Interviewer: What is the target, and where does the binder sit?

Designer: It is a DUF222 domain-containing protein from Actinomycetes. A nanobody is modelled against a site made of helices and neighbouring loops. Every structure and binding effect here is computed by a predictive model rather than measured.

Interviewer: The target sequence is: MPECVECGAELPRSAECWTRVHELLEVENRVLAGIDGETAKRAHYFAIASYQLQHPSRLTRAAAEGLRSGVREMLGPGAPSIDAFRRAVGRRVSGTKVGRVAEAGDRHHVHSNWPRRWTVTAVDVLAQPDDAYPQAATEWASACLRDLDAALTDPSTASS

The starting nanobody, numbered sequentially rather than by an antibody scheme, is: QVQLQESGGGLVQAGGSLRLSCTTSGFISSDLPVSWFRQAPGEEREFVGAIRVDSGSTDYADSVKGRFTISRDNAKNTFYLQMNSLKTEDTAVYYCAALARDPDDPFDLHLYWGQGTQVTVSS

Structure prediction before any mutation:
């Protein structure tokens, strides 16, 4: 099966990686109604943020950097509630929009070292049992940050 | 808030055709897909196909490729599922679904579902 040019995951039979978002949200519909609301909101946030970080063709540079920073804040100690975070994000990202529609391989607007293959993708999350979804979404976001940190602090790019 | 309503379901003989409609209201994001799913009794909901609103490009599950076609009207608030060469295994409740961005947080995506429309294919 061919691989997604943005995230490196095996493409679904539909040939479009965004259909994985439908699958993720269907899992959420089955699982998240039965758990604590803040835990559910955080799991949703981490899954959606991770997917978007892994498909930067739809993000401006400012949006990609803002999303990366937001995920780091929400994973860190003293993370605010989702609602408080969203109020703060609204103030900070005013004027930073999700980018224009572009071809999936067009990514000149993010750092050239932005990963094209990732440790954890939507496919890995979807392979987990439904009841593991909140933990899997959190792990996905954490792995995204580790992959980005490793890629964007590569010594070969630090001399530029 | 996005609202979706399917229509056009009914009883049809195998080999026949039906066209389903999905009428949308409220905020819909042109850069996100609108999709069709189906669910037969006792089975999981199955992806049928989708259309990207901005490009018009379509994608389909293998089980329906060549028989089903998704399109959109010029007013951009109605999506169609044209189903040809229907088989008894196509019997299901058909749902449309749309991804939409949160107007206050463009990094957040939500999935909205219609109530469904029954399609029954008799032999």
């Amino acid at each position: 099966m061919p691989e997604c040019v943005e995230c490196g995951a095996e493409l679904p039979r539909s040939a479009e990686c965004w259909t994985r978002v439908h699958e993720l949200l269907e899992v959420e519909n089955r699982v998240l109604a039965g758990i604590d609301g803040e835990t559910a909101k955080r799991a949703h946030y981490f899954a959606i943020a991770s997917y978007q970080l892994q498909h930067p063709s739809r993000l401006t540079r400012a949006a990609a950097e803002g999303l990366r920073s937001g995920v780091r804040e929400m994973l860190g100690p003293g993370a605010p509630s989702i609602d408080a975070f969203r109020r703060a994000v609204g103030r900070r990202v005013s004027g930073t929009k999700v980018g224009r529609v572009a071809e999936a391989g067009d990514r000149h607007h993010v750092h050239s070292n932005w990963p094209r293959r990732w440790t954890v993708t939507a496919v890995d999350v979807l392979a987990q049992p439904d009841d593991a979804y909140p933990q899997a979404a959190t792990e996905w976001a954490s792995a995204c940050l580790r992959d980005l940190d490793a890629a964007l602090t590569d010594p070969s790019t630090a001399s530029s | 808030q996005v609202q979706l309503q399917e229509s056009g379901g009914g009883l049809v003989q195998a080999g026949g055709s039906l066209r389903l409609s999905c009428t949308t209201s409220g905020f819909i994001s042109s850069d996100l897909p609108v999709s069709w799913f189906r669910q037969a009794p006792g089975e999981e909901r199955e992806f049928v196909g989708a259309i990207r609103v901005d490009s018009g490009s379509t994608d389909y599950a293998d089980s329906v490729k060549g028989r089903f076609t998704i399109s959109r009207d010029n007013a951009k608030n109605t999506f169609y599922l044209q189903m040809n060469s229907l088989k008894t295994e196509d019997t299901a409740v058909y749902y449309c679904a749309a991804l939409a961005r949160d107007p206050d947080d463009p990094f957040d995506l939500h999935l909205y579902w219609g109530q469904g429309t029954q399609v029954t294919v008799s032999s």

Each candidate alters the template, meaning the best design so far. Would L99->R make the binder better?

Designer: Probably not; it looks worse. L99 in CDR3 grazes target V21 and L25, while arginine yields no reliable pose. A charge probably sits badly beside those hydrophobic side chains.

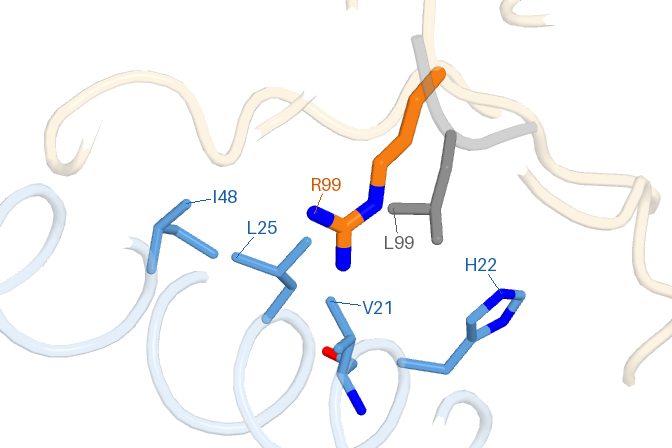
L99->R is overlaid on the earlier pose near target V21, H22, L25 and I48, with the old side chain gray, the new orange and target residues blue. Here and below, any dashes link polar atoms that lie close in one sampled model; some don't hold up in repeat predictions, and the text doesn't count them.

Interviewer: Does D59->K enhance affinity over the template?

Designer: No, predicted affinity falls. D59 in CDR2 rests against target S14, and with lysine the binder's placement becomes uncertain. Reversing the charge may be responsible, though that contact doesn't show why.

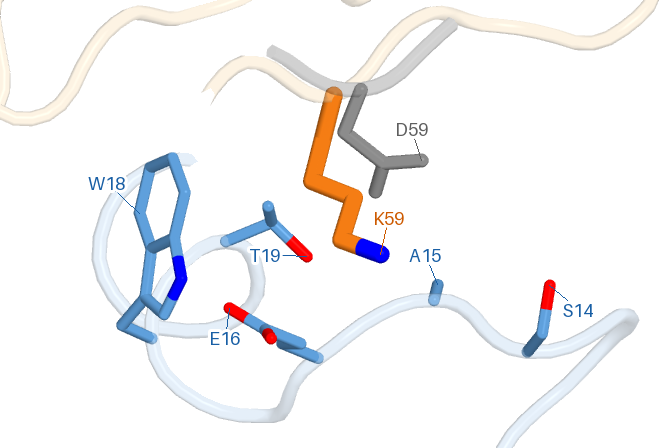
D59->K is shown with target S14, A15, E16, W18 and T19.

Interviewer: Would it bind better or worse after F107->L?

Designer: Better, by prediction, and this becomes the template. F107 in CDR3 lies against target A63, L67 and V93. Leucine keeps target A63 and V93, loses L67, and adds a backbone hydrogen bond to target Q52. It may settle more easily into that hydrophobic patch in this design.

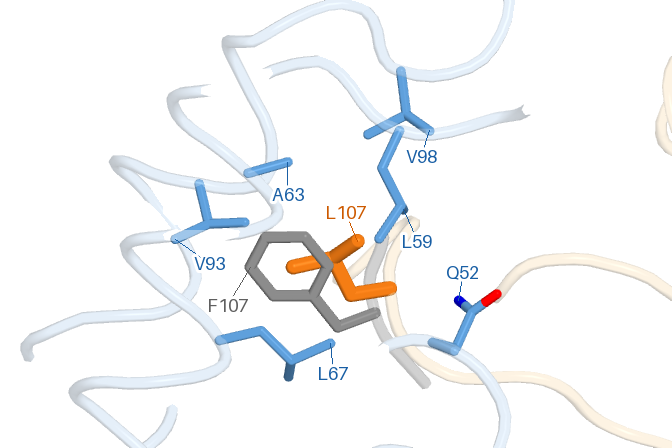
F107->L is shown with target Q52, A63, L67 and V93.

Interviewer: Is D108->E a gain or a loss, in your view?

Designer: A large predicted loss. D108 in CDR3 hydrogen-bonds to target H44 and forms a salt bridge with target R86. Glutamate keeps the charge but gives no dependable pose, suggesting that its extra carbon misplaces the acid group.

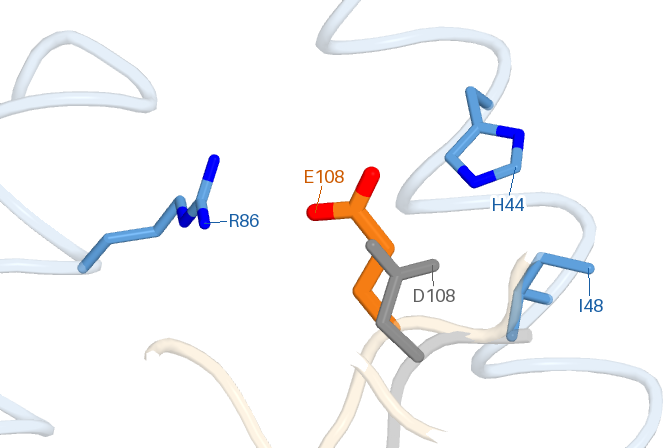
D108->E is shown with target H44, I48 and R86.

Interviewer: Would P33->A hurt the binder's grip?

Designer: No, the modelled grip improves greatly, and the change joins the template. P33 in CDR1 touches target W18, whereas alanine touches both W18 and H22. The binder's framework also engages: R45 meets target E26 and F47 meets target E23, although E44 approaches the like-charged target D130. Removing proline's rigid ring may let this whole face sit closer.

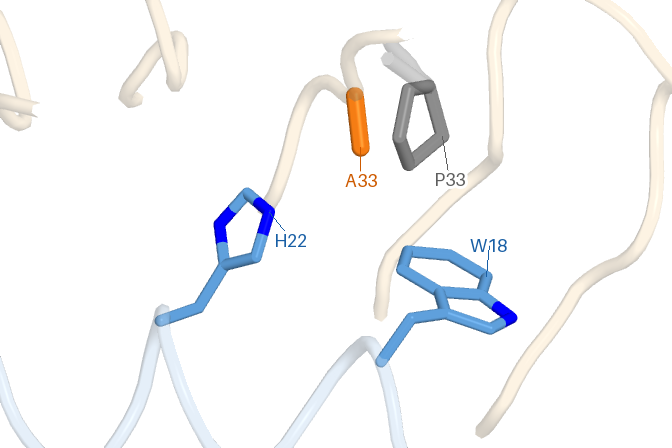
P33->A is shown with target W18 and H22.

Interviewer: Weaker or stronger with S30->L?

Designer: Much weaker, as predicted. Neither residue at this CDR1 position keeps contact with the target. Elsewhere, binder F47 loses target T19 and E23, while other contacts appear, including a salt bridge from binder R52 to target E16. The effect seems indirect, and the contacts don't clearly explain it.

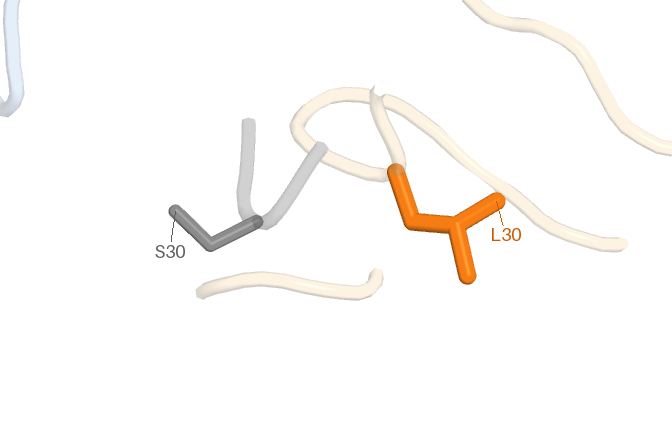
S30->L is shown with the old binder overlaid on the new pose and no target residue close enough to draw.

Interviewer: Would D108->W improve the binder?

Designer: Probably not; it looks far worse. Aspartate's links to target H44 and R86 give way to an uncertain pose. A bulky, neutral ring cannot supply the salt bridge and may crowd the site.

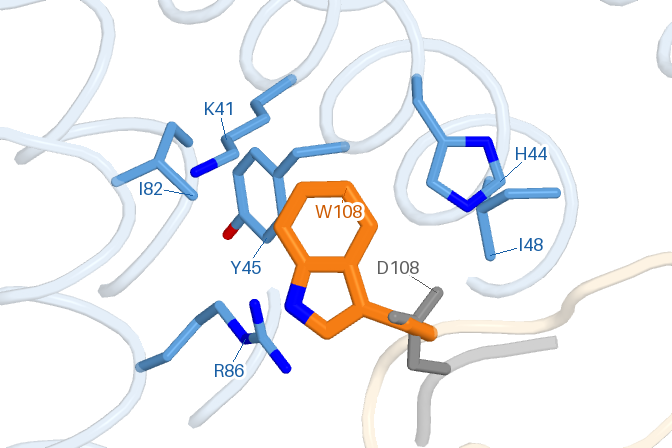
D108->W is shown with target H44, Y45, I48 and R86.

Interviewer: Does the D108->K candidate have higher affinity than the template?

Designer: No, computed affinity drops sharply, and no convincing pose emerges. Where aspartate pairs with target R86, lysine would bring two positive charges together, so repulsion plausibly contributes.

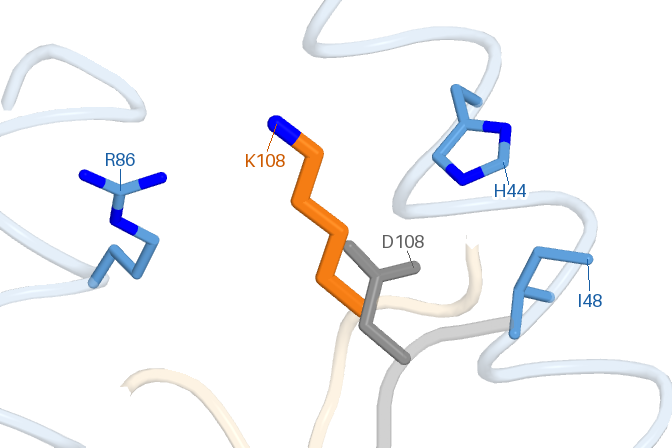
D108->K is shown with target H44, I48 and R86.

Interviewer: Is binding better or worse after D108->T?

Designer: Far worse in the model. Threonine retains the hydrogen bond to target H44 but loses the salt bridge to target R86, even as binder D105 gains packing against that arginine. Together with the glutamate result, this suggests that both charge and reach matter.

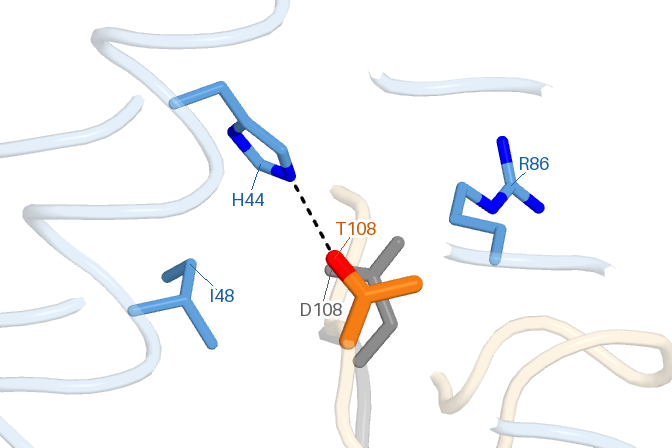
D108->T is shown with target H44, I48 and R86.

Interviewer: Would you call S57->V a gain or a loss?

Designer: Seemingly neither, so the template keeps serine. S57 in CDR2 hydrogen-bonds to target E16, while valine only brushes target W18. That hydrogen bond appears dispensable.

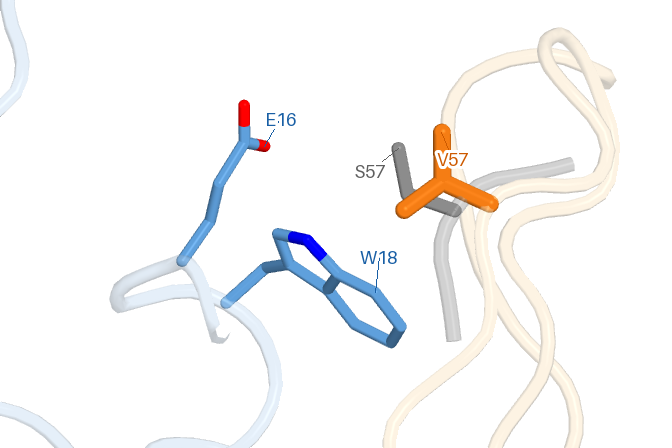
S57->V is shown with target E16 and W18.

Interviewer: Would L107->F loosen the binder's hold?

Designer: No, binding is expected to hold steady, and leucine stays. Both residues touch target A63 and L67 and make the backbone hydrogen bond to target Q52. Phenylalanine also reaches target G66, V89, V93 and V98, without evident benefit. Leucine's earlier advantage therefore seems to depend on context, perhaps because with binder A33 present, either residue allows that hydrogen bond.

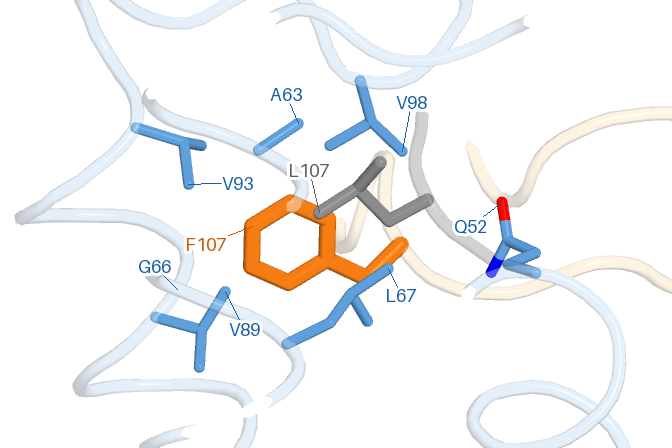
L107->F is shown with target Q52, A63, G66, L67, V89, V93 and V98.

Interviewer: Weaker or stronger: the binder with D108->Y?

Designer: Much weaker, by prediction. Aspartate holds target H44 and R86, but the tyrosine candidate cannot be placed reliably. Its hydroxyl can form hydrogen bonds, yet on a large, uncharged ring it is probably no substitute for a short acid.

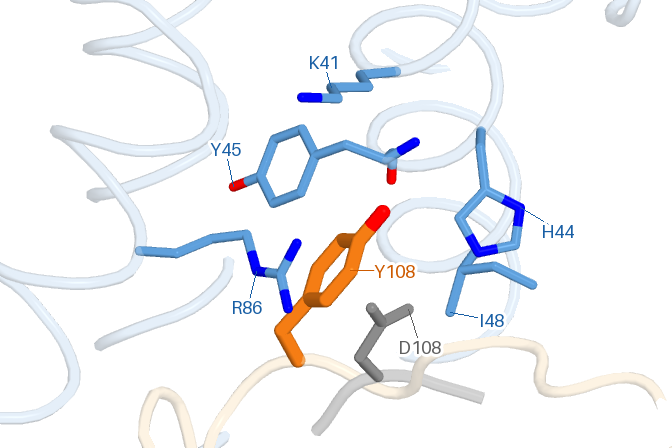
D108->Y is shown with target K41, H44, Y45, I48 and R86.

Interviewer: Would L99->E make a better binder?

Designer: Probably not; it looks far worse. In this template L99 nestles against target V21 and H22, and glutamate leaves the pose unresolved. Since both charges fare badly, the position likely needs a nonpolar side chain.

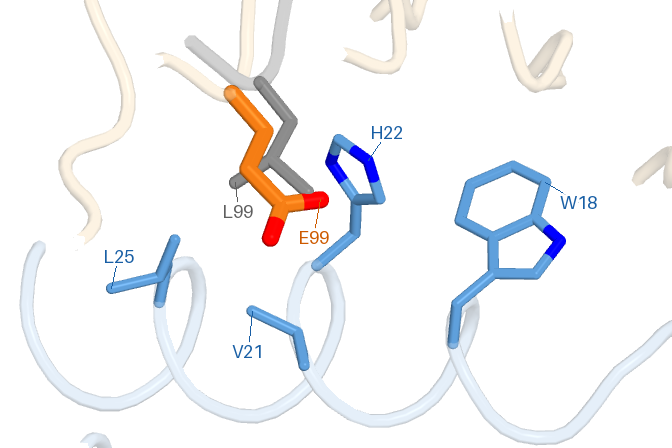
L99->E is shown with target W18, V21, H22 and L25.

Interviewer: Does A50->I raise affinity over the template?

Designer: No, predicted affinity is greatly diminished. A50 in CDR2 sits against target W18. Isoleucine reaches target H22 as well, but binder A33 loses its packing with target W18, as does binder S35 with target H22. The added bulk may push those neighbours off the helix.

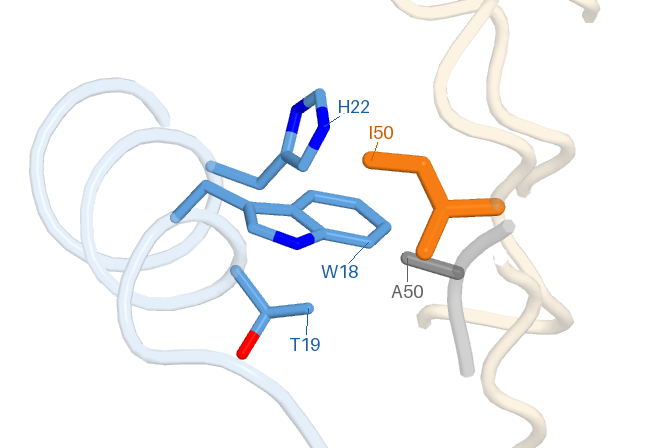
A50->I is shown with target W18, T19 and H22.

Interviewer: Would it bind better or worse after S57->N?

Designer: Neither; modelled binding is similar, and serine stays. Asparagine gives up the hydrogen bond to target E16 and just skims target W18. Polar and nonpolar replacements behave alike, suggesting a tolerant position.

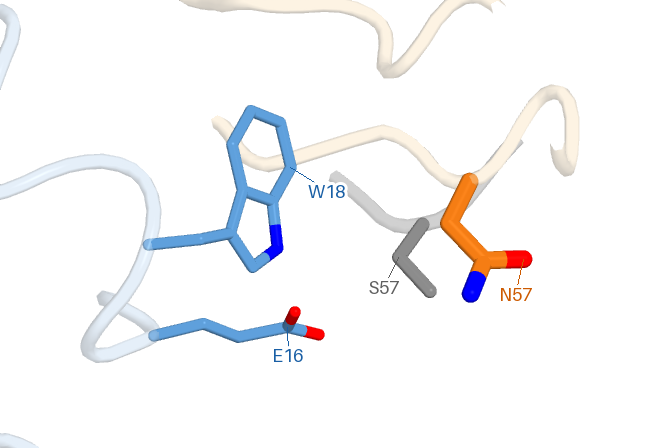
S57->N is shown with target E16 and W18.

Interviewer: Which candidate is best overall?

Designer: The one with P33->A + F107->L, predicted to bind far better than the start, with a confidently modelled interface. Its sequence is: QVQLQESGGGLVQAGGSLRLSCTTSGFISSDLAVSWFRQAPGEEREFVGAIRVDSGSTDYADSVKGRFTISRDNAKNTFYLQMNSLKTEDTAVYYCAALARDPDDPLDLHLYWGQGTQVTVSS

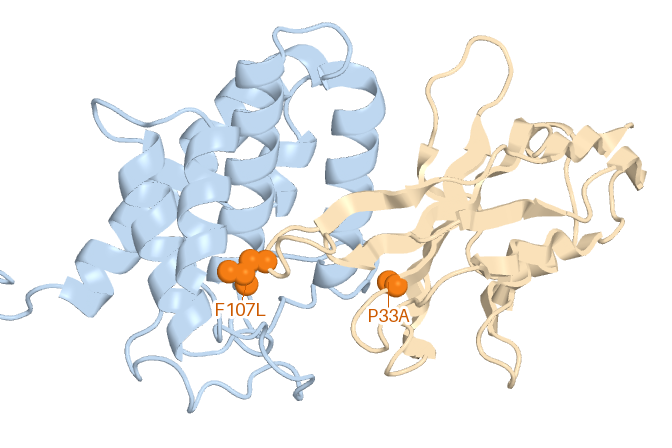
The whole final complex shows the target in pale blue and the binder in pale orange, with P33->A + F107->L as orange spheres.

Interviewer: What does this target want from a binder?

Designer: In CDR3, the predictions favor aspartate at 108, facing target H44 and R86, and nonpolar leucine at 99, beside target V21 and H22. Binder position 107 suits a hydrophobic residue against target A63 and L67, with leucine and phenylalanine comparable once A33 is present. Small side chains are favored at binder positions 33 and 50, apparently leaving room for target W18 and H22, while position 57 is more forgiving.

The predictions argue against replacing the binder's D108, even with glutamate, and against a charge at 99, lysine at 59, proline at 33 or isoleucine at 50. They also disfavor leucine at 30, although it makes no lasting contact with the target.